# Reading a nanobody's interface with a MaoC family dehydratase

A phenylalanine sits on a helix of the target, a MaoC family dehydratase from Alphaproteobacteria, among prolines, leucines and acidic side chains. The binder facing it is a 117-residue nanobody. All structures here are computed, and each change in binding is a model's judgement of the interface rather than a measurement.

Target sequence: MSEWELIDEDRTRAYADLTDDHNPLHLDNEFARETPLGRTIAHGTVTLAQVMRLLERSLGAEAVARGELRVRFQAPVYVGTRVRAVLQAAEMPDMPLSVAVECEDGRTTLSGTFIPEARS

Starting nanobody: QVQLVESGGGLVQPGGSLRLSCAASRSPLTGYASGWYRQAPGKERESVASHLTPTLNAYADSVKGRFTISRDNAKNTVYLQMNSLKPEDTAVYYCTTTHLKTKERSWGQGTQVTVSS

Predicted structure:
């Protein structure tokens, strides 16, 4: 598991600049209030980055570079919530690993599979 | 400015289906968020569905699982598929767009949906 991380407005502004994705869905509370979501949400890359960091700490950067990560975004991450990445080990070294990002309220926002050696 | 024209409203029995269309002109819908609002008599206008990114749609809790928003960029048209309609869905339905950079918003004139026996 990773530590719980707060996804705040500073994080989403930094990601907007980094990715050049300035969709007001991530940055503008008035815009987001007018949608059924009601609040701003993080870029998908925020939770993906948490998973990548956890994989690198667990397996090493070389092993991650040789594998393939497949994810599905299950739910939005509202700005102002805490999230953490979770990794479930496989019984065999070449078997796929399950990954997820959880919100503090128990919802899963991202789920996926890391497939070792898929790119070697 | 984007010009929006809704169609497909009408009278339908409870449990029935309708498909609303919103034809856009004067600008392509790429670069816009698109959505559907509704307003019932005596109530405030509410957002029911939005197409916010190519991979993210959002829905009001009252319509989740029954309504589906979609966008056909080639036809420059936004759709709202409404299934399992209830009398509570009776309202004027409005198409709206918001330019993702300027935040300029455009509205259609609305189409009436009536769900009654």
């Amino acid at each position: 598991m990773s530590e719980w991380e707060l996804i705040d407005e500073d994080r989403t502004r930094a990601y907007a600049d980094l990715t050049d994705d300035h969709n007001p869905l991530h940055l503008d509370n008035e815009f987001a209030r007018e949608t059924p979501l009601g609040r701003t949400i993080a870029h998908g890359t925020v939770t993906l980055a948490q998973v990548m960091r956890l994989l690198e700490r667990s397996l090493g950067a070389e092993a991650v570079a040789r594998g393939e990560l497949r994810v599905r975004f299950q739910a939005p991450v509202y700005v102002g919530t805490r999230v953490r990445a979770v990794l479930q080990a496989a019984e065999m070294p070449d078997m796929p690993l399950s990954v997820a990002v959880e919100c503090e309220d128990g919802r899963t926002t991202l789920s996926g599979t890391f497939i070792p050696e898929a790119r070697s | 400015q984007v010009q929006l024209v809704e169609s497909g409203g009408g009278l339908v029995q409870p449990g029935g289906s309708l498909r609303l269309s919103c034809a856009a002109s004067r600008s392509p819908l790429t670069g816009y968020a698109s959505g559907w609002y509704r307003q019932a008599p005596g109530k405030e206008r509410e957002s029911v569905a939005s197409h916010l990114t190519p991979t993210l749609n959002a829905y009001a809790d009252s319509v989740k699982g029954r309504f589906t928003i979609s966008r056909d960029n080639a036809k420059n048209t936004v759709y709202l598929q409404m299934n399992s309609l209830k009398p509570e869905d009776t309202a004027v339905y409005y198409c709206t767009t918001t330019h993702l950079k300027t935040k300029e918003r455009s509205w259609g004139q609305g189409t009436q949906v009536t769900v009654s026996s």

Numbering runs sequentially along each chain, with no antibody scheme. The phenylalanine is the target's F31, and the binder's A33 (CDR1), L52 (CDR2) and T98 (CDR3) all rest against it. In the binder's framework, S47 lies on the target's P36 and Y37 hydrogen-bonds to the target's E34.

Every replacement is made in the binder. Each variant is built on the running best, initially the starting nanobody, and compared with it.

## T53D and L100S

What consequence do T53D and L100S have for binding to the target?

Result: Predicted binding becomes much weaker. T53 in CDR2 only grazes the target's N23 and L25, while L100 in CDR3 packs against the target's P24. The variant cannot be placed reliably on the target. Adding charge near a leucine and removing a nonpolar contact are both plausible causes.

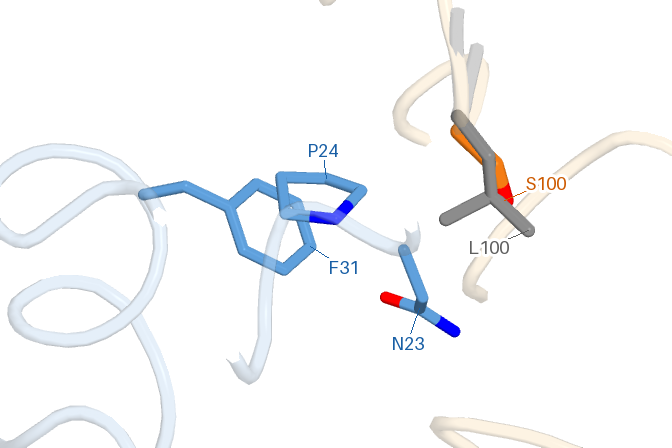
L100S beside the target's N23, P24 and F31, with the old side chain gray, the new one orange and target residues blue. The close-ups each come from a single predicted structure, whose polar contacts are dashed; some don't hold up in repeat predictions, and the text doesn't count them.

## G31S and A33L

With G31S and A33L in CDR1, is binding tightened or loosened?

Result: Loosened, according to the prediction. Neither glycine nor serine at binder position 31 touches the target steadily. L33 keeps alanine's contact with the target's F31 and also reaches N23 and P24. However, the binder's L100 slips from P24 to N23, and Y37 loses a hydrogen bond to the target's E34. The larger side chain may be displacing its neighbours.

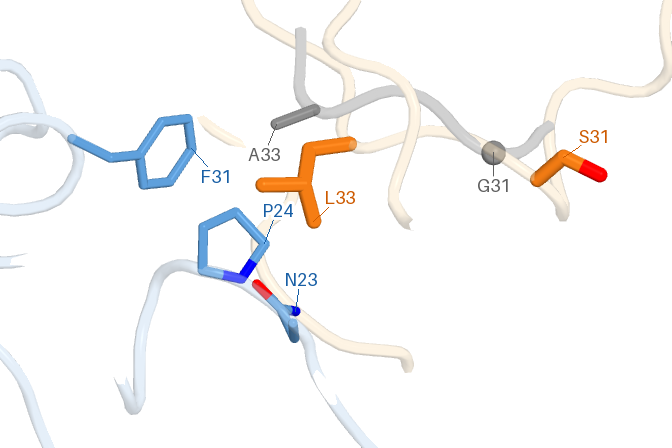
A33L and G31S with the target's N23, P24 and F31.

## L56I and A58I

True or false: L56I and A58I in CDR2 strengthen binding.

Result: False; modelled binding gets far weaker. L56 brushes the target's L25, L37 and I41, and A58 fits against its P36 and L37. With two isoleucines, no dependable binding arrangement emerges. Both replacements are nonpolar, so shape is the likelier problem, perhaps crowding where the alanine sits.

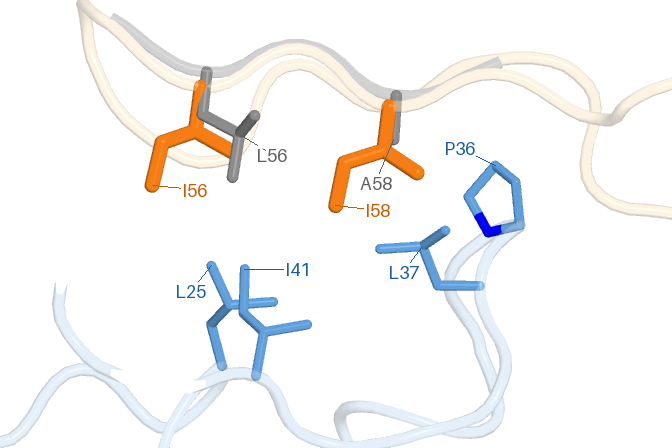
A58I and L56I with the target's L25, P36, L37 and I41.

## L52E and R105G

How do L52E and R105G affect binding?

Result: It is predicted to weaken sharply. L52 nestles among the target's L25, F31, T35 and L37, with a backbone hydrogen bond to N23. R105 in CDR3 forms a salt bridge with the target's E34. The variant puts a charge in a largely nonpolar hollow and removes the bridge, and the model finds no convincing placement.

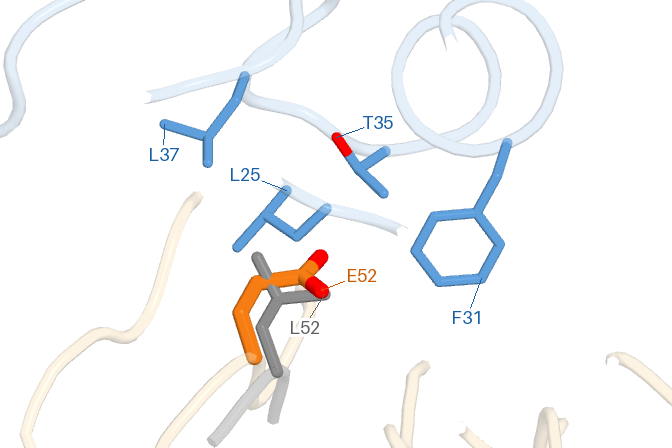
L52E among the target's L25, F31, T35 and L37.

## T55S and L100M

Do T55S and L100M tighten or loosen binding?

Result: They loosen it, by the look of the model. Position 55 in CDR2 makes no steady target contact with either side chain, and M100 lies against the target's P24 just as leucine does. The contacts do not explain the decline.

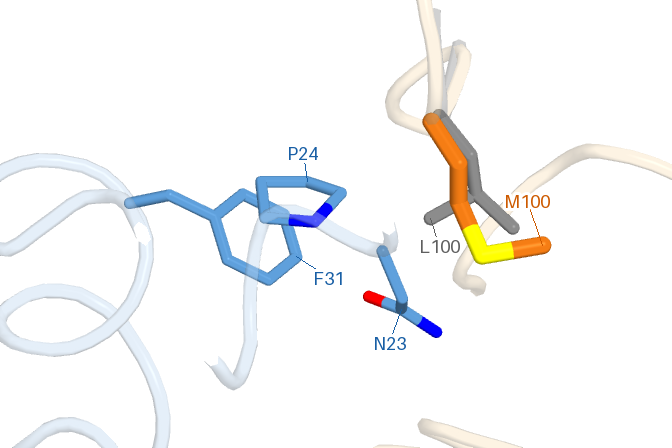
L100M near the target's N23, P24 and F31.

## L52T and L56E

True or false: L52T and L56E strengthen binding.

Result: False; computed binding falls steeply, and the nanobody's position becomes uncertain. Threonine is shorter and more polar than the leucine covering the target's L25 and F31. Glutamate brings charge toward the target's nonpolar L25, L37 and I41. Either could spoil this patch.

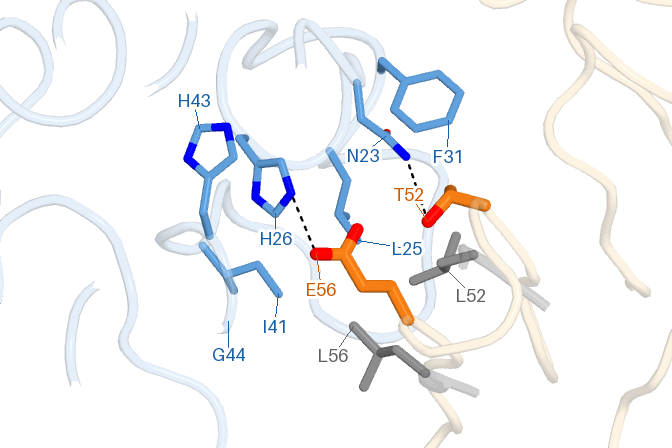
L52T and L56E with target residues including N23, L25, F31 and I41.

## L52S and L100W

What do L52S and L100W do to binding?

Result: Expected binding becomes far weaker, with no trustworthy model of the complex. Serine probably leaves the hollow between the target's L25, F31, T35 and L37 underfilled. Tryptophan may also be too bulky for leucine's place beside the target's P24.

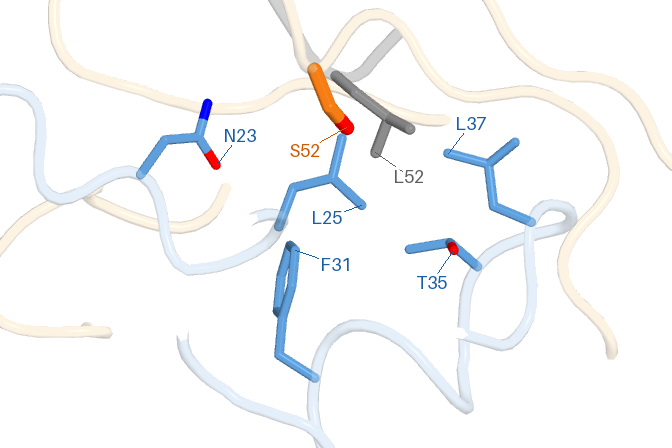
L52S with the target's N23, L25, F31, T35 and L37.

## L52T and L100E

With L52T and L100E, is binding tightened or loosened?

Result: Greatly loosened, the prediction suggests. The leucines covering the target's F31 and P24 both give way to polar side chains, and the model cannot settle on a placement. Glutamate may also be unwelcome near the target's acidic D21.

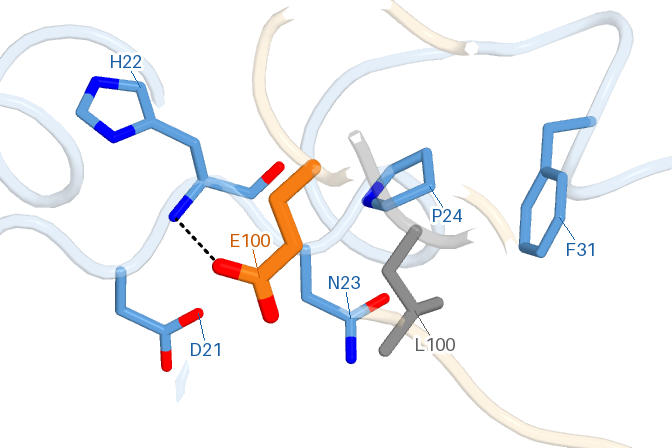
L100E with the target's D21, H22, N23, P24 and F31.

## L52N and T98Y

True or false: L52N and T98Y strengthen binding.

Result: False; predicted binding drops a long way. Both original residues press on the target's F31, and the variant has no reliable docked arrangement. Asparagine is close to leucine in size but polar, which hints that filling the space is insufficient, although the large tyrosine could equally be responsible.

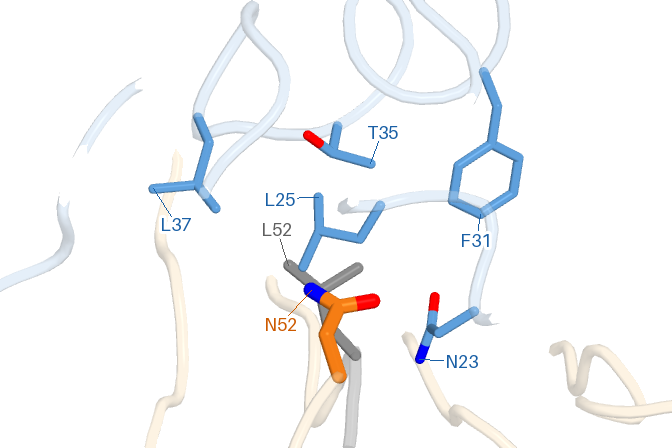
L52N with the target's N23, L25, F31, T35 and L37.

## Y59V and R105S

What consequence do Y59V and R105S have for binding?

Result: Essentially none; modelled binding is about unchanged, and the running best stands. Position 59 in CDR2 skims the target's P36 as either tyrosine or valine. S105 gives up the salt bridge to the target's E34, while the binder's S50 moves onto P36. The bridge appears dispensable here, unless another change compensates.

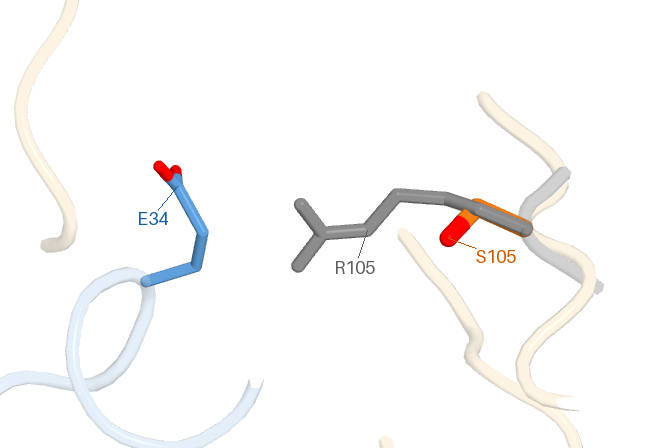
R105S and the target's E34.

## S50A and T53S

With S50A and T53S in CDR2, is binding tightened or loosened?

Result: Tightened, in the prediction, and this variant becomes the running best. S50 only grazes the target's T35 and P36, whereas A50 packs against P36. Dropping the hydroxyl plausibly suits proline's nonpolar ring. S53 stays lightly in touch with the target's N23 and no longer brushes L25. The gain belongs to the pair.

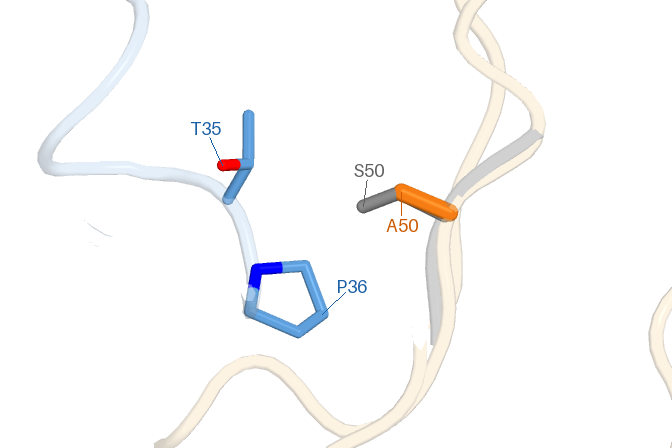
S50A beside the target's T35 and P36.

## A33K and Y59W

True or false: A33K and Y59W strengthen binding.

Result: False; computed binding is much weaker, and the nanobody cannot be positioned with confidence. Lysine puts a long, charged chain where alanine meets the target's F31, probably a poor match for a snug aromatic contact. Tryptophan adds bulk near the target's P36 and may contribute too.

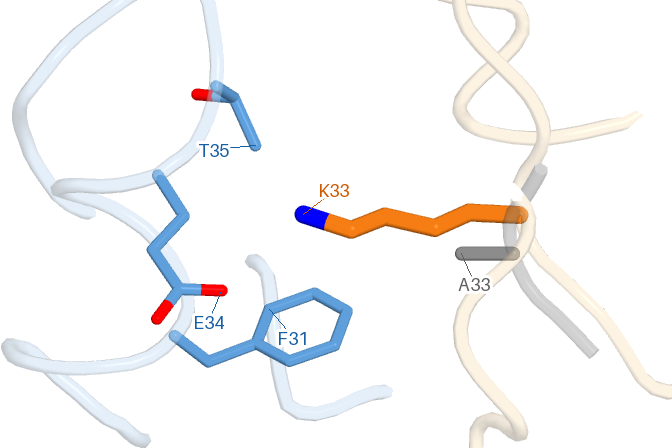
A33K with the target's F31, E34 and T35.

## A50V and K103H

How does binding respond to A50V and K103H?

Result: It is expected to weaken greatly. V50 touches the target's T35 as well as P36. In CDR3, H103 trades lysine's salt bridge with the target's D28 for a hydrogen bond, and also reaches P24 and the backbone of H22. The binder's K101 gains a bridge to the target's D20, but A33 leaves F31 and Y37 loses its bond to the E34 backbone. The new contacts seem to come at the expense of the original seating.

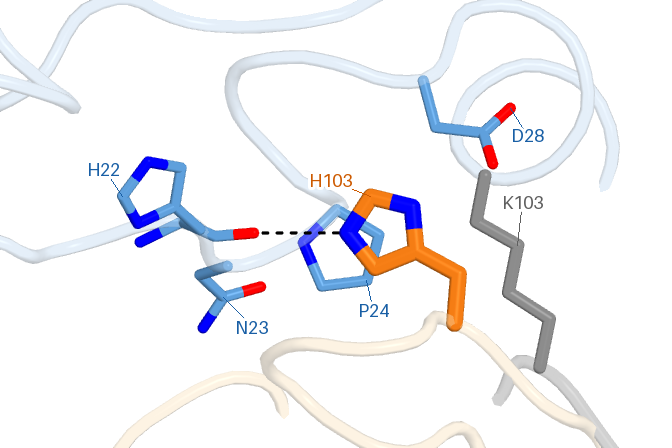
K103H with the target's H22, N23, P24 and D28.

## L100F and R105Y

Is binding tightened or loosened by L100F and R105Y?

Result: Loosened considerably, in the model. F100 covers the target's N23 as well as P24, while Y105 forfeits the bridge to E34 and finds no steady partner. The binder's S47 gains a hydrogen bond to the E34 backbone, but K103 stops packing on the target's D28. Since the R105S variant tolerates losing the bridge, aromatic bulk at either position is a likelier cause.

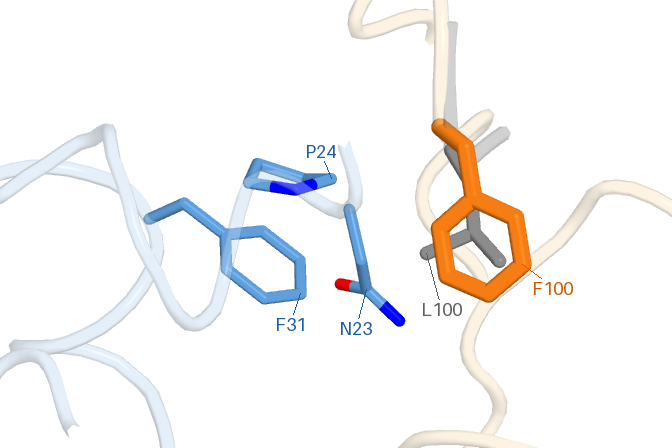
L100F near the target's N23, P24 and F31.

## L56V and R105K

True or false: L56V and R105K strengthen binding.

Result: True, predicted binding improves, and both replacements join S50A and T53S in the running best. V56 packs against the target's L25 and I41, which leucine only brushes, so the shorter side chain seems to sit more closely. K105 preserves the bridge to the target's E34. The binder's K103 gains contact with P24, while Y37 loses one hydrogen bond to E34. Neither replacement can be credited alone.

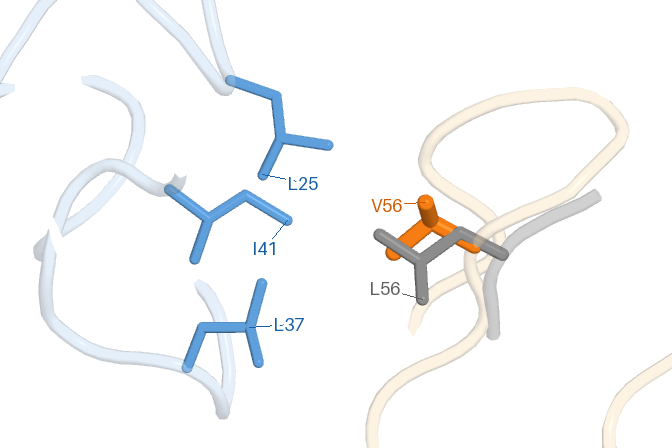
L56V with the target's L25, L37 and I41.

## S53T and K105R

What consequence do S53T and K105R have for binding?

Result: Computed binding becomes weaker. Both restore starting residues. T53 again grazes the target's L25 alongside N23, and R105 still bridges to E34. The binder's Y37 regains its hydrogen bond to E34, while K103 leaves the target's P24. At least one of S53 and K105 therefore appears useful, though these small contact changes do not reveal which.

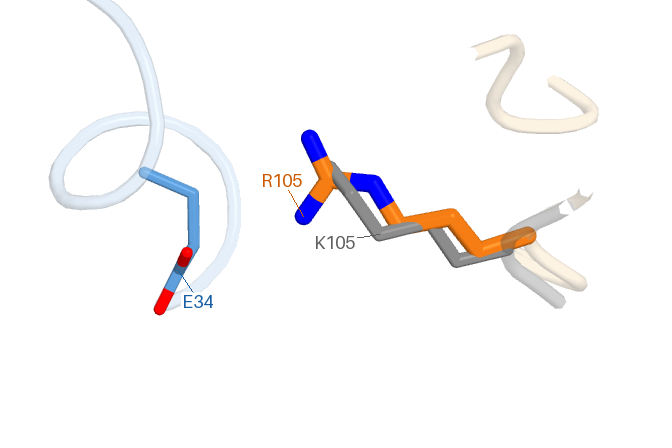
K105R and the target's E34.

## T55D and L100K

With T55D and L100K, is binding tightened or loosened?

Result: Loosened, going by the prediction. D55, like threonine, has no steady contact with the target. K100 lies along the target's P24 and extends to N23, but its charged, flexible chain may cover the proline less well than leucine. An indirect effect of D55 is also possible.

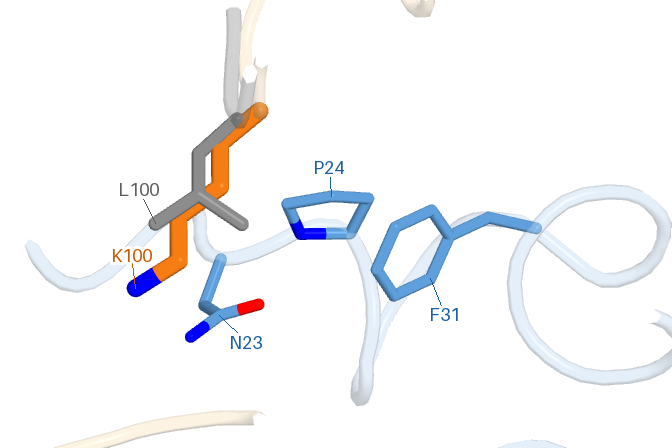
L100K near the target's N23, P24 and F31.

## The overall best

The best design carries S50A, T53S, L56V and R105K. It is predicted to bind better than the starting nanobody, with moderate confidence in the modelled interface.

Final nanobody: QVQLVESGGGLVQPGGSLRLSCAASRSPLTGYASGWYRQAPGKERESVAAHLSPTVNAYADSVKGRFTISRDNAKNTVYLQMNSLKPEDTAVYYCTTTHLKTKEKSWGQGTQVTVSS

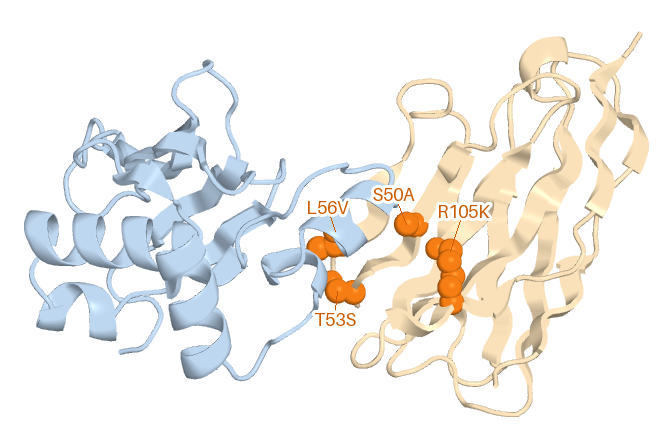
The whole final complex, with the target pale blue, the binder pale orange and side chains that differ from the start as orange spheres.

## What this target wants from a binder

The predictions favor compact nonpolar side chains over the target's L25, F31, P36, L37 and I41. The binder's L52 is central: every variant with a polar or charged residue there loses its reliable placement. A33 and T98 flank the target's F31, A58 covers P36 and L37, and V56 meets L25 and I41. Alanine at 50 and serine at 53 are favored together, although A50's contact with P36 is not prominent in the final model.

At the edges, the predictions favor leucine at 100 against the target's P24, lysine at 103 opposite D28, and lysine at 105 opposite E34, though that last bridge seems less essential. The framework's Y37 and S47 add contacts with the target's E34 backbone and P36.

The changes to avoid are polarity at 52, extra bulk at 33, 58 or 98, anything larger than alanine at 50, and substitutes for L100. Because replacements always come in pairs, these preferences remain inferences. Additional contacts alone are a poor guide, as several variants gain them while their predicted binding weakens.